# Substitutions in an antibody Fv against FliT

The target was the flagellar protein FliT from Bacillales.

Target sequence: MEQLVKFIQKTNQLASILEAGLPNEGREDYIQSIHDLLGEREQILKSLPDLSNKLDENVKQQLVNLEKNIYGIMLEQQNMIKKDLQVLQLKKKKNNEYAEPYENVSIDGMFLDKKK

Starting Fv, with VH and VL each numbered sequentially: VH: QVQLVESGGGVVQPGRSLRLSCAASGFTVSDYGMHWVRQAPGKGLEWVAIIRGNGGNKYYADSVKGRFTISRDNSKNTLHLQMNSLRAEDTAIYYCARFNVRVGSDGTPRYDVVWGQGTTVTVSS VL: QSVLTQPPSVSEAPRQRVTISCSGSSSLSLIIDINWYQQFPGKAPKLLIYYDDDRHSGVSDRFSGSKSGTSASLAISGLQSEDEAYYYCAARDHVVRIIVFGGGTKLTVL

Predicted complex (target, then binder):
């Protein structure tokens, strides 16, 4: 139970950072903060006991809804980064026809393969 | 130095409209979640609305849904609240606020809020 | 809609400890975080506590917060006359994406 409280606290912090929005500058630090919170949540999950019989169904549904809200914002921000990179690539193509594509810019850290 | 200055308050009759503005300096308004919070005379604080940083999702208190619209103008770096169908209970000081979370160099999330000084709206017949 | 209930006033002698309660209605989610604000008359609110128990930068360690479910408390130890103000709790509910303020508590230092 105390580990579940920690998980919820970290999840609320993650929600707050995501709701604050994707900055135009300092995105690397912002993405690192999200990555760090996701990592902290993962470590807490490893120590959580099986709670399937101990949680009220209302609490379970609230946790599902919270995770859905977080995931939705992360998808939105990934799409925004993707669009910004496409616009920048088009501007470089207009100004310099031989500009390299921005395939090397990684946004994978925002959408980790593991769901929380 | 971060600063928020509200304007556009005044005295209006019930059923009329007002548009509030909040001028931001020291930061880019589109980068942050921006809020309106009001306080009726002699009463407590009431959250009114948020526009989320980037993306622009908007959420409202039930007391104002369908009547109020939060927005921002990125070219002027301003936050706005369009208030339609005003009622006597909308009489209040209206604050704009920037709620923010940033991670410090020690890795700890830090929460902060910046408030304006408020603008007064009076709805009376 | 959702309500946070605070006592209208509390009072206590200087140097003593006071606790201000904040109770959520059944319409709030159980998964919330609580902020506490201080407000002097004619001034904008000042953040004291966020995420239930974290002190904002520059806030004295005489202020502490706690939460259990939808109920929260602000404790002020070593009361000083400068602590006389209105205190508000606010619930941030990331499930339903709203903020709810309590009605406020007037602290009087005797």
């Amino acid at each position: 139970m105390e580990q579940l409280v920690k998980f919820i606290q970290k999840t609320n912090q993650l929600a707050s950072i995501l709701e604050a929005g994707l900055p135009n500058e300092g995105r690397e630090d912002y993405i690192q903060s999200i990555h760090d919170l996701l990592g902290e949540r993962e470590q807490i999950l490893k120590s959580l006991p099986d709670l399937s019989n101990k949680l009220d169904e209302n609490v379970k549904q609230q946790l599902v809804n919270l995770e859905k809200n977080i995931y939705g914002i992360m998808l939105e921000q990934q799409n925004m980064i993707k669009k910004d990179l496409q616009v920048l690539q088009l501007k470089k193509k207009k100004n310099n026809e031989y500009a390299e594509p921005y395939e090397n810019v990684s946004i994978d850290g925002m959408f980790l393969d593991k769901k929380k | 130095q971060v600063q928020l200055v509200e304007s556009g308050g005044g005295v209006v009759q019930p059923g009329r409209s007002l548009r509030l503005s909040c001028a931001a300096s020291g930061f880019t308004v589109s980068d942050y979640g921006m809020h309106w919070v009001r306080q009726a005379p002699g009463k407590g604080l009431e959250w009114v609305a948020i526009i989320r940083g980037n993306g622009g999702n908007k959420y409202y208190a039930d007391s104002v849904k369908g009547r109020f619209t939060i927005s921002r103008d990125n070219s002027k770096n301003t936050l706005h609240l369009q208030m339609n169908s005003l009622r006597a209970e909308d009489t209040a000081i209206y604050y704009c606020a920037r709620f923010n979370v940033r991670v410090g160099s020690d890795g700890t999330p830090r929460y902060d809020v910046v408030w304006g000084q408020g603008t007064t709206v009076t709805v009376s017949s | 809609q959702s309500v946070l209930t605070q006592p209208p006033s509390v009072s206590e002698a200087p140097r003593q400890r006071v606790t201000i309660s904040c109770s959520g209605s059944s319409s709030l989610s159980l998964i919330i975080d609580i902020n506490w604000y201080q407000q002097f008359p004619g001034k904008a609110p000042k953040l004291l506590i966020y995420y239930d128990d974290d002190r904002h930068s520059g806030v004295s360690d005489r202020f502490s917060g706690s939460k259990s479910g939808t109920s929260a408390s602000l404790a002020i130890s070593g009361l000083q006359s400068e602590d006389e103000a209105y205190y508000y709790c606010a619930a941030r509910d990331h499930v339903v994406r709203i903020i709810v303020f309590g009605g406020g508590t007037k602290l009087t230092v005797l």

All structures and binding effects described here were predicted by computation, not measured.

## VH D31A and VL S29E

VH Asp31 hydrogen-bonded to FliT Asn24, and VL Ser29 grazed FliT Gln62. The predicted result of D31A/S29E was a large setback from the starting design, which remained the baseline. The variant could not be placed reliably on the target. Alanine cannot make the side-chain hydrogen bond, but the added glutamate may also have been responsible.

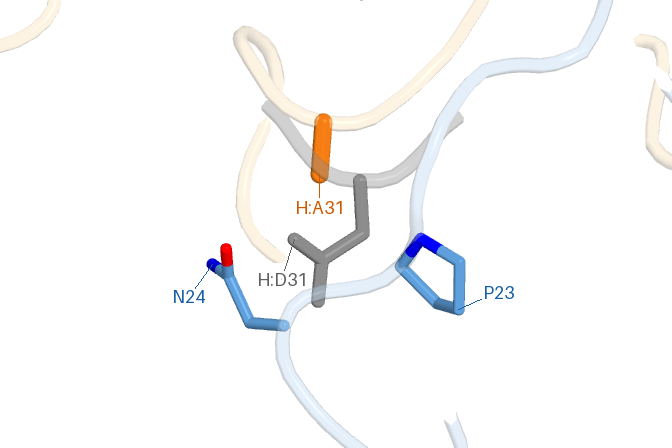
VH D31A near FliT Pro23 and Asn24, with the old side chain gray, the new one orange and target residues blue. Throughout, dashed lines are the polar contacts of just the one model drawn; a bond that most other predictions lack is treated as absent in the text.

## VL D33S

VL Asp33, in CDR-L1, made only marginal contact with FliT Asn12 and Ser16. With D33S, the binder may well bind far less avidly, according to the prediction. No dependable pose emerged. Such light contacts do not explain the loss, though the carboxylate may have helped organize the surrounding loops.

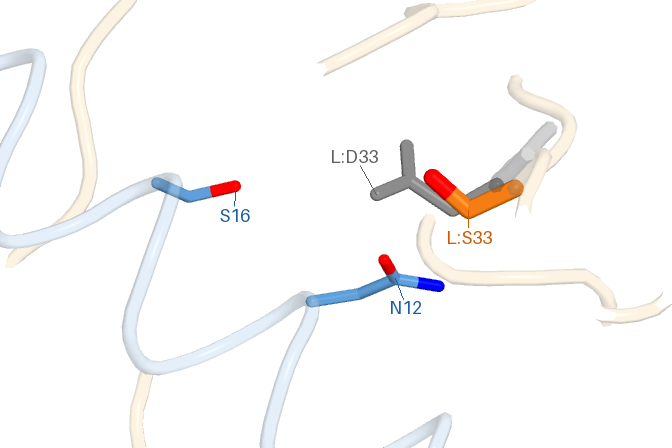
VL D33S near FliT Asn12 and Ser16.

## VL S29T/V95I/R97F

VL Ser29 brushed FliT Gln62. In CDR-L3, Val95 lay against Gln62 and bonded through its backbone to FliT Asn69, which Arg97 also touched and hydrogen-bonded. Assessed together, the substitutions were predicted to underperform the baseline badly.

Ile95 added contact with FliT Asn65 and Leu66, and Phe97 rested on Glu19, Asn69 and Ile73, while Thr29 had no lasting contact. Position 97 lost its hydrogen bond, as did the VL Leu30 backbone, although others formed elsewhere. Extra packing may have been a poor exchange for polar pairing.

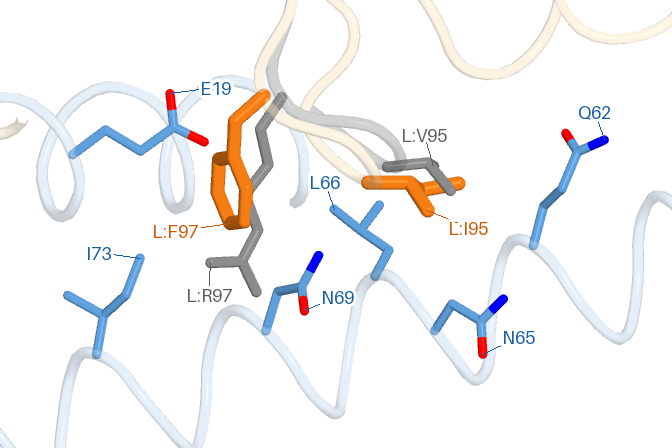
VL V95I/R97F among FliT Glu19, Gln62, Asn65, Leu66, Asn69 and Ile73.

## VL H94N/V95K

VL His94 sat against FliT Asn12, Ala15, Ser16 and Glu19, hydrogen-bonding to the last two. Both it and VL Val95, beside FliT Gln62, made backbone bonds to Asn69. The H94N/V95K mutant was expected to bind far less avidly than the baseline. Its position on FliT was uncertain. Removing a ring that bridged two helices could explain this, as could introducing lysine's charge.

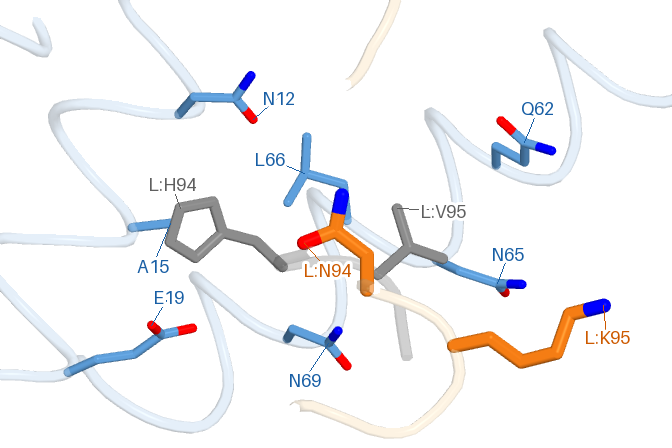
VL H94N/V95K overlaid on the earlier pose, near FliT Asn12, Glu19, Gln62 and Asn69.

## VH G33N/R52W and VL R97H

VH Gly33 skimmed FliT Ala20. VH Arg52 lay against FliT Glu19 and Ile73 and formed a salt bridge with Glu76, while VL Arg97 bonded to FliT Asn69. The combination was a predicted improvement and became the baseline.

Asn33 hydrogen-bonded to the backbone of FliT Glu19, Trp52 kept the packing without the salt bridge, and His97 bonded to both Glu19 and Asn69. VL Arg92 exchanged its Glu19 salt bridge for a bond to FliT Ser16. The new hydrogen bonds around Glu19 plausibly helped, but no single substitution could be credited.

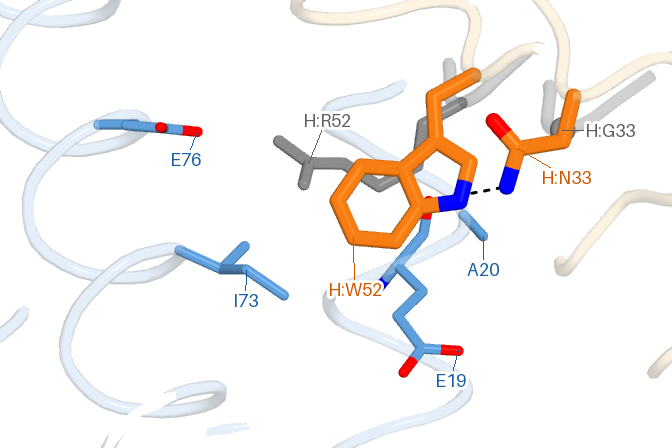
VH G33N/R52W beside FliT Glu19, Ala20, Ile73 and Glu76.

## VL L30I/D53N

In the new baseline, VL Leu30 had no persistent target contact, and VL Asp53 only just reached FliT Gln9. With L30I/D53N, predicted binding stayed about the same, and the pair was not kept. The backbones of VL Ile30 and Ile31 bonded to FliT Gln62, while Asn53 made no consistent contact. These loosely engaged positions apparently tolerated conservative changes.

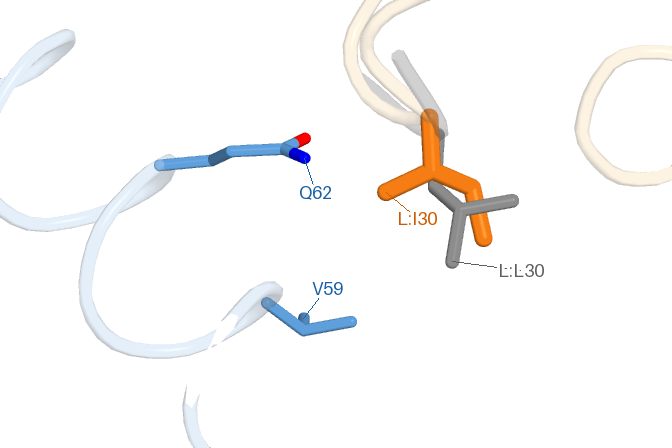
VL L30I near FliT Val59 and Gln62.

## VH V103Y/Y111E

In CDR-H3, VH Val103 nestled against FliT Asp29, Tyr30 and Ser33, and VH Tyr111 grazed FliT Ser16. The variant was computed to underperform the baseline by a wide margin. It yielded no trustworthy pose. Tyrosine may have crowded the valine's site, or glutamate may have disrupted a loop supported by an aromatic ring.

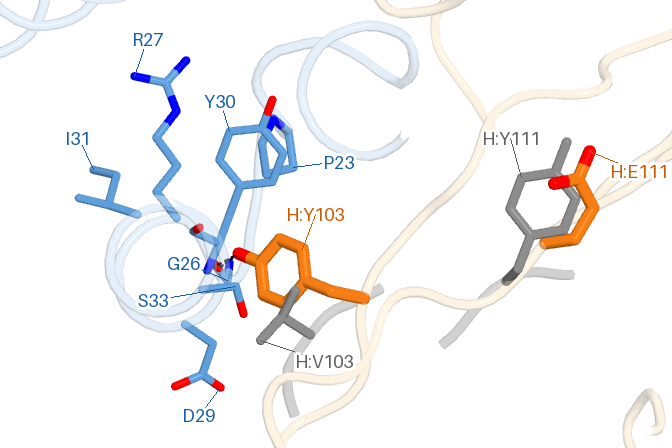
VH V103Y/Y111E with FliT residues including Asp29, Tyr30 and Ser33.

## VL Y51V

VL Tyr51, in CDR-L2, lay across FliT Gln13 and Ser16 and hydrogen-bonded to Ser16. The Y51V mutant was expected to bind much less avidly than the baseline. Valine scarcely reached Gln13, and VL Arg92 also let go of Ser16, returning to Glu19. A short, nonpolar side chain probably could neither cover this polar helix face nor bond to it.

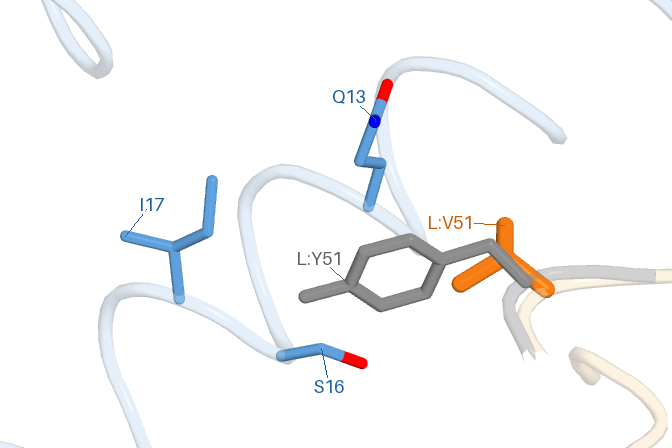
VL Y51V facing FliT Gln13, Ser16 and Ile17.

## VL I31R

VL Ile31 packed against FliT Gln62 and Leu63. For I31R, the prediction was a large setback. No binding mode could be assigned with confidence. A long, charged side chain was probably a poor fit for this partly hydrophobic patch.

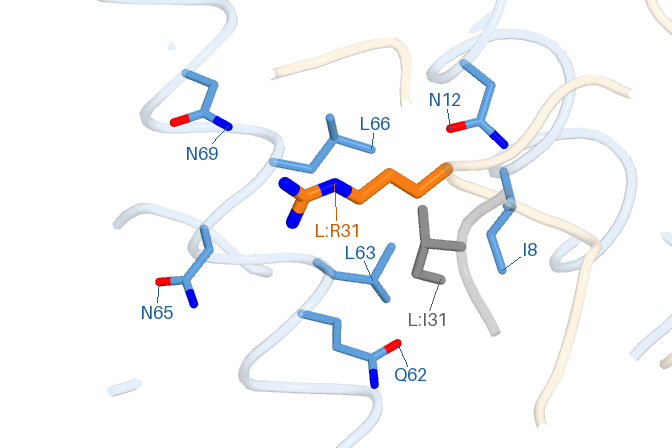
VL I31R overlaid on the earlier pose, near FliT Ile8, Gln62, Leu63 and Leu66.

## VH W52V/G104H and VL V95T

VH Trp52 covered FliT Glu19 and Ile73, and VH Gly104 brushed FliT Asp29. VL Val95 touched FliT Leu66 and made a backbone bond to Asn69. With these three substitutions, predicted binding was far weaker. The pose was unreliable, leaving the cause open. Valine might have left a gap, histidine strained CDR-H3, or threonine placed a hydroxyl against leucine.

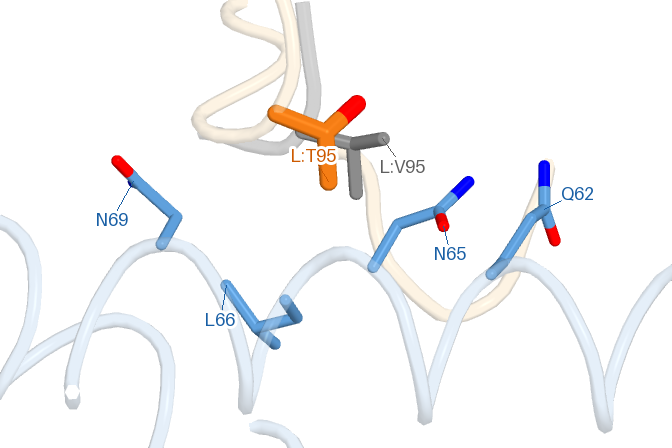
VL V95T near FliT Gln62, Asn65, Leu66 and Asn69.

## VH G107I and VL I31E/H97A

VH Gly107 lightly touched FliT Ser33, VL Ile31 rested on FliT Gln62 and Leu63, and VL His97 bonded to FliT Glu19 and Asn69. The variant was predicted to fall far short of the baseline. It had no well-defined placement. A charge at VL 31 was again suspect, but losing histidine's bonds or glycine's flexibility could have mattered as much.

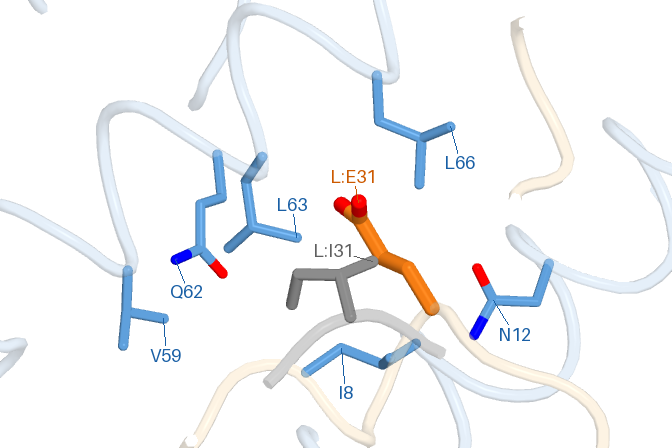
VL I31E overlaid on the earlier pose, near FliT Ile8, Val59, Gln62 and Leu63.

## VL I32L

VL Ile32 hydrogen-bonded through its backbone to FliT Asn12. The I32L mutant was expected to bind more avidly than the baseline, and replaced it. Leu32 itself only grazed Asn12, but VH Pro109 gained contact with FliT Gln13 and Leu37, and VH Tyr111 with Ser16. The benefit therefore seemed indirect, perhaps because the change in branching let CDR-H3 settle closer.

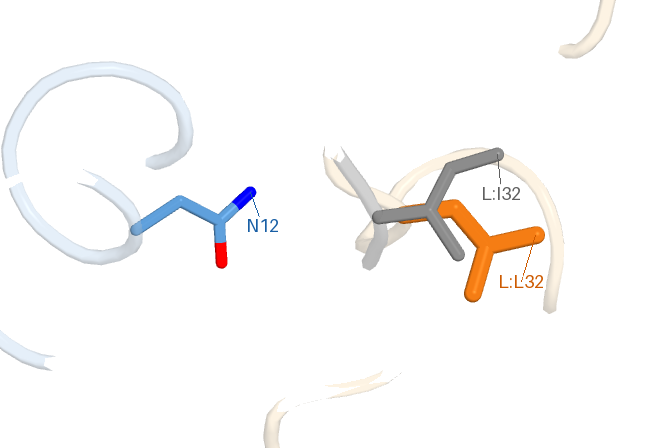
VL I32L beside FliT Asn12.

## VH N33G/W52Y

VH Asn33 bonded to the FliT Glu19 backbone, and VH Trp52 lay over Glu19 and Ile73. Together, N33G/W52Y were a large predicted setback. Gly33 lost the bond, Tyr52 no longer reached Ile73, and CDR-H3 gave up contacts with FliT Ser16, Ile17 and Ser33. New VL contacts did not compensate, suggesting that the grip of VH had loosened.

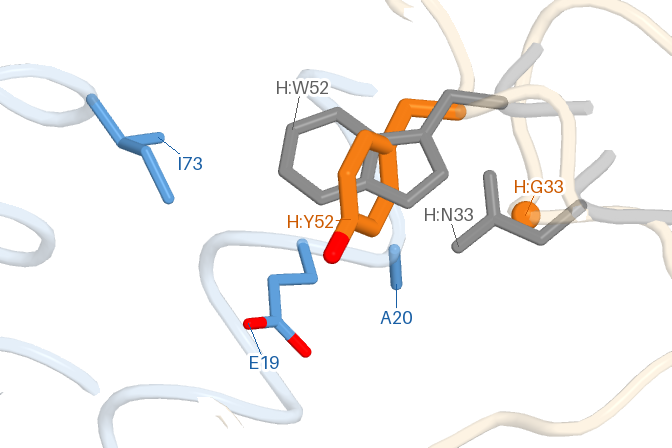
VH N33G/W52Y near FliT Glu19, Ala20 and Ile73.

## VH W52R

Here VH Trp52, packed against FliT Glu19 and Ile73, reverted to arginine on its own. Predicted binding was about as before, and tryptophan was retained. Arg52 bonded to the Glu19 backbone without recovering its original salt bridge, while VL His97 lost contact with Glu19. Tryptophan thus appeared dispensable, which made VH Asn33 a likelier, though unproven, contributor to the earlier gain.

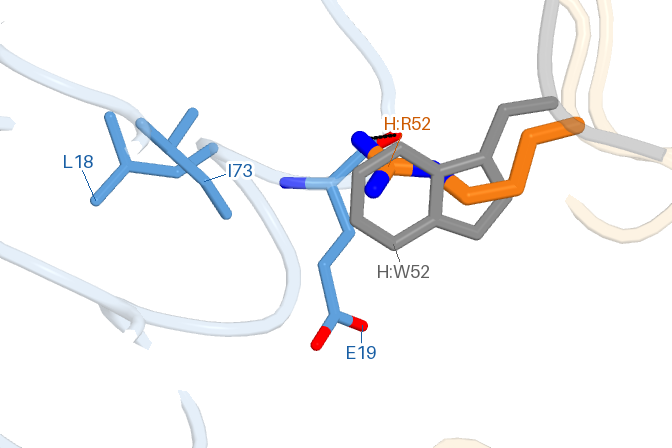
VH W52R near FliT Leu18, Glu19 and Ile73.

## VH D31N and VL Y51Q

VH Asp31 bonded to FliT Asn24. VL Tyr51 lay on FliT Gln13 and Ser16, bonding to Ser16 and, through its backbone, to Gln9. The variant was computed to perform like the baseline and was not adopted.

Asn31 only brushed Asn24, but Gln51 kept the Gln13 packing and Ser16 bond and added a bond to the Gln13 backbone. Set against valine, this suggested that reach and polarity mattered more than an aromatic ring.

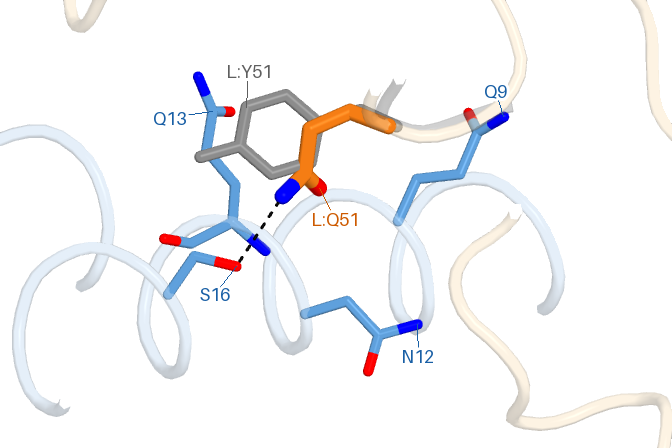
VL Y51Q facing FliT Gln9, Asn12, Gln13 and Ser16.

## VH N57R and VL D33E

VH Asn57, in CDR-H2, had no regular target contact, and VL Asp33 rested against FliT Asn12. This mutant was expected to bind more avidly than the baseline and was carried forward.

Arg57 formed a salt bridge with FliT Glu76, and Glu33 kept both the negative charge and the Asn12 contact. VL Arg92 engaged FliT Ser16 and Glu19 together, although CDR-H3 lost some packing. The salt bridges were a plausible source of the gain, but neither substitution was tested alone.

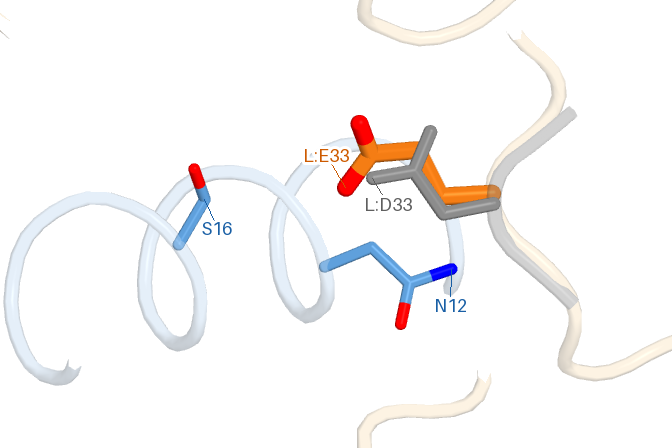
VL D33E near FliT Asn12 and Ser16.

## The resulting design

The best design overall carried VH G33N/R52W/N57R and VL I32L/D33E/R97H. It was predicted to bind far better than the starting Fv, with a confidently modelled interface.

Final sequence: VH: QVQLVESGGGVVQPGRSLRLSCAASGFTVSDYNMHWVRQAPGKGLEWVAIIWGNGGRKYYADSVKGRFTISRDNSKNTLHLQMNSLRAEDTAIYYCARFNVRVGSDGTPRYDVVWGQGTTVTVSS VL: QSVLTQPPSVSEAPRQRVTISCSGSSSLSLILEINWYQQFPGKAPKLLIYYDDDRHSGVSDRFSGSKSGTSASLAISGLQSEDEAYYYCAARDHVVHIIVFGGGTKLTVL

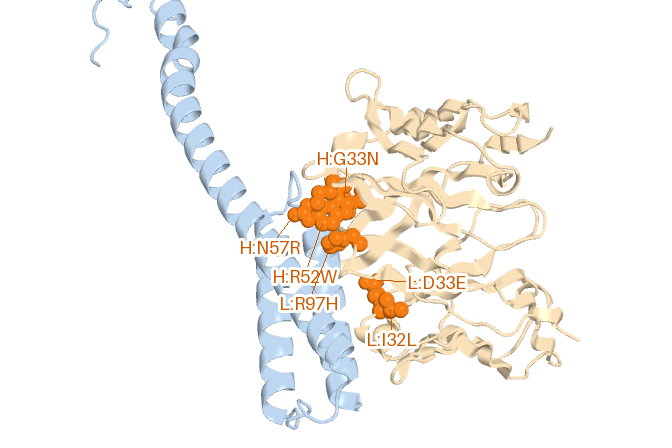
The final complex, with FliT pale blue, the Fv pale orange and side chains that differ from the start as orange spheres.

## What the predictions favor against FliT

The predictions favored polar partners along the FliT helix bearing Asn12, Ser16 and Glu19. VH Asn33 and VL Arg92, His94 and His97 converged on Glu19. VL 51 suited a longer hydrogen-bonding side chain, tyrosine or glutamine, and VL 33 an acidic one. Leucine was preferred to isoleucine at VL 32.

On the neighboring helix, the favored design placed aliphatic VL Ile31 and Val95 against FliT Leu63 and Leu66, and VH Arg57 opposite Glu76. VH 52 accepted tryptophan or arginine, while compact VH Val103 met FliT Tyr30.

The clearest changes to avoid, each tested alone, were serine at VL 33, valine at VL 51 and arginine at VL 31. Bulkier CDR-H3 residues and replacement of VL His94 also accompanied large predicted losses, but only in combinations. Light contact did not mean that a position was free to change.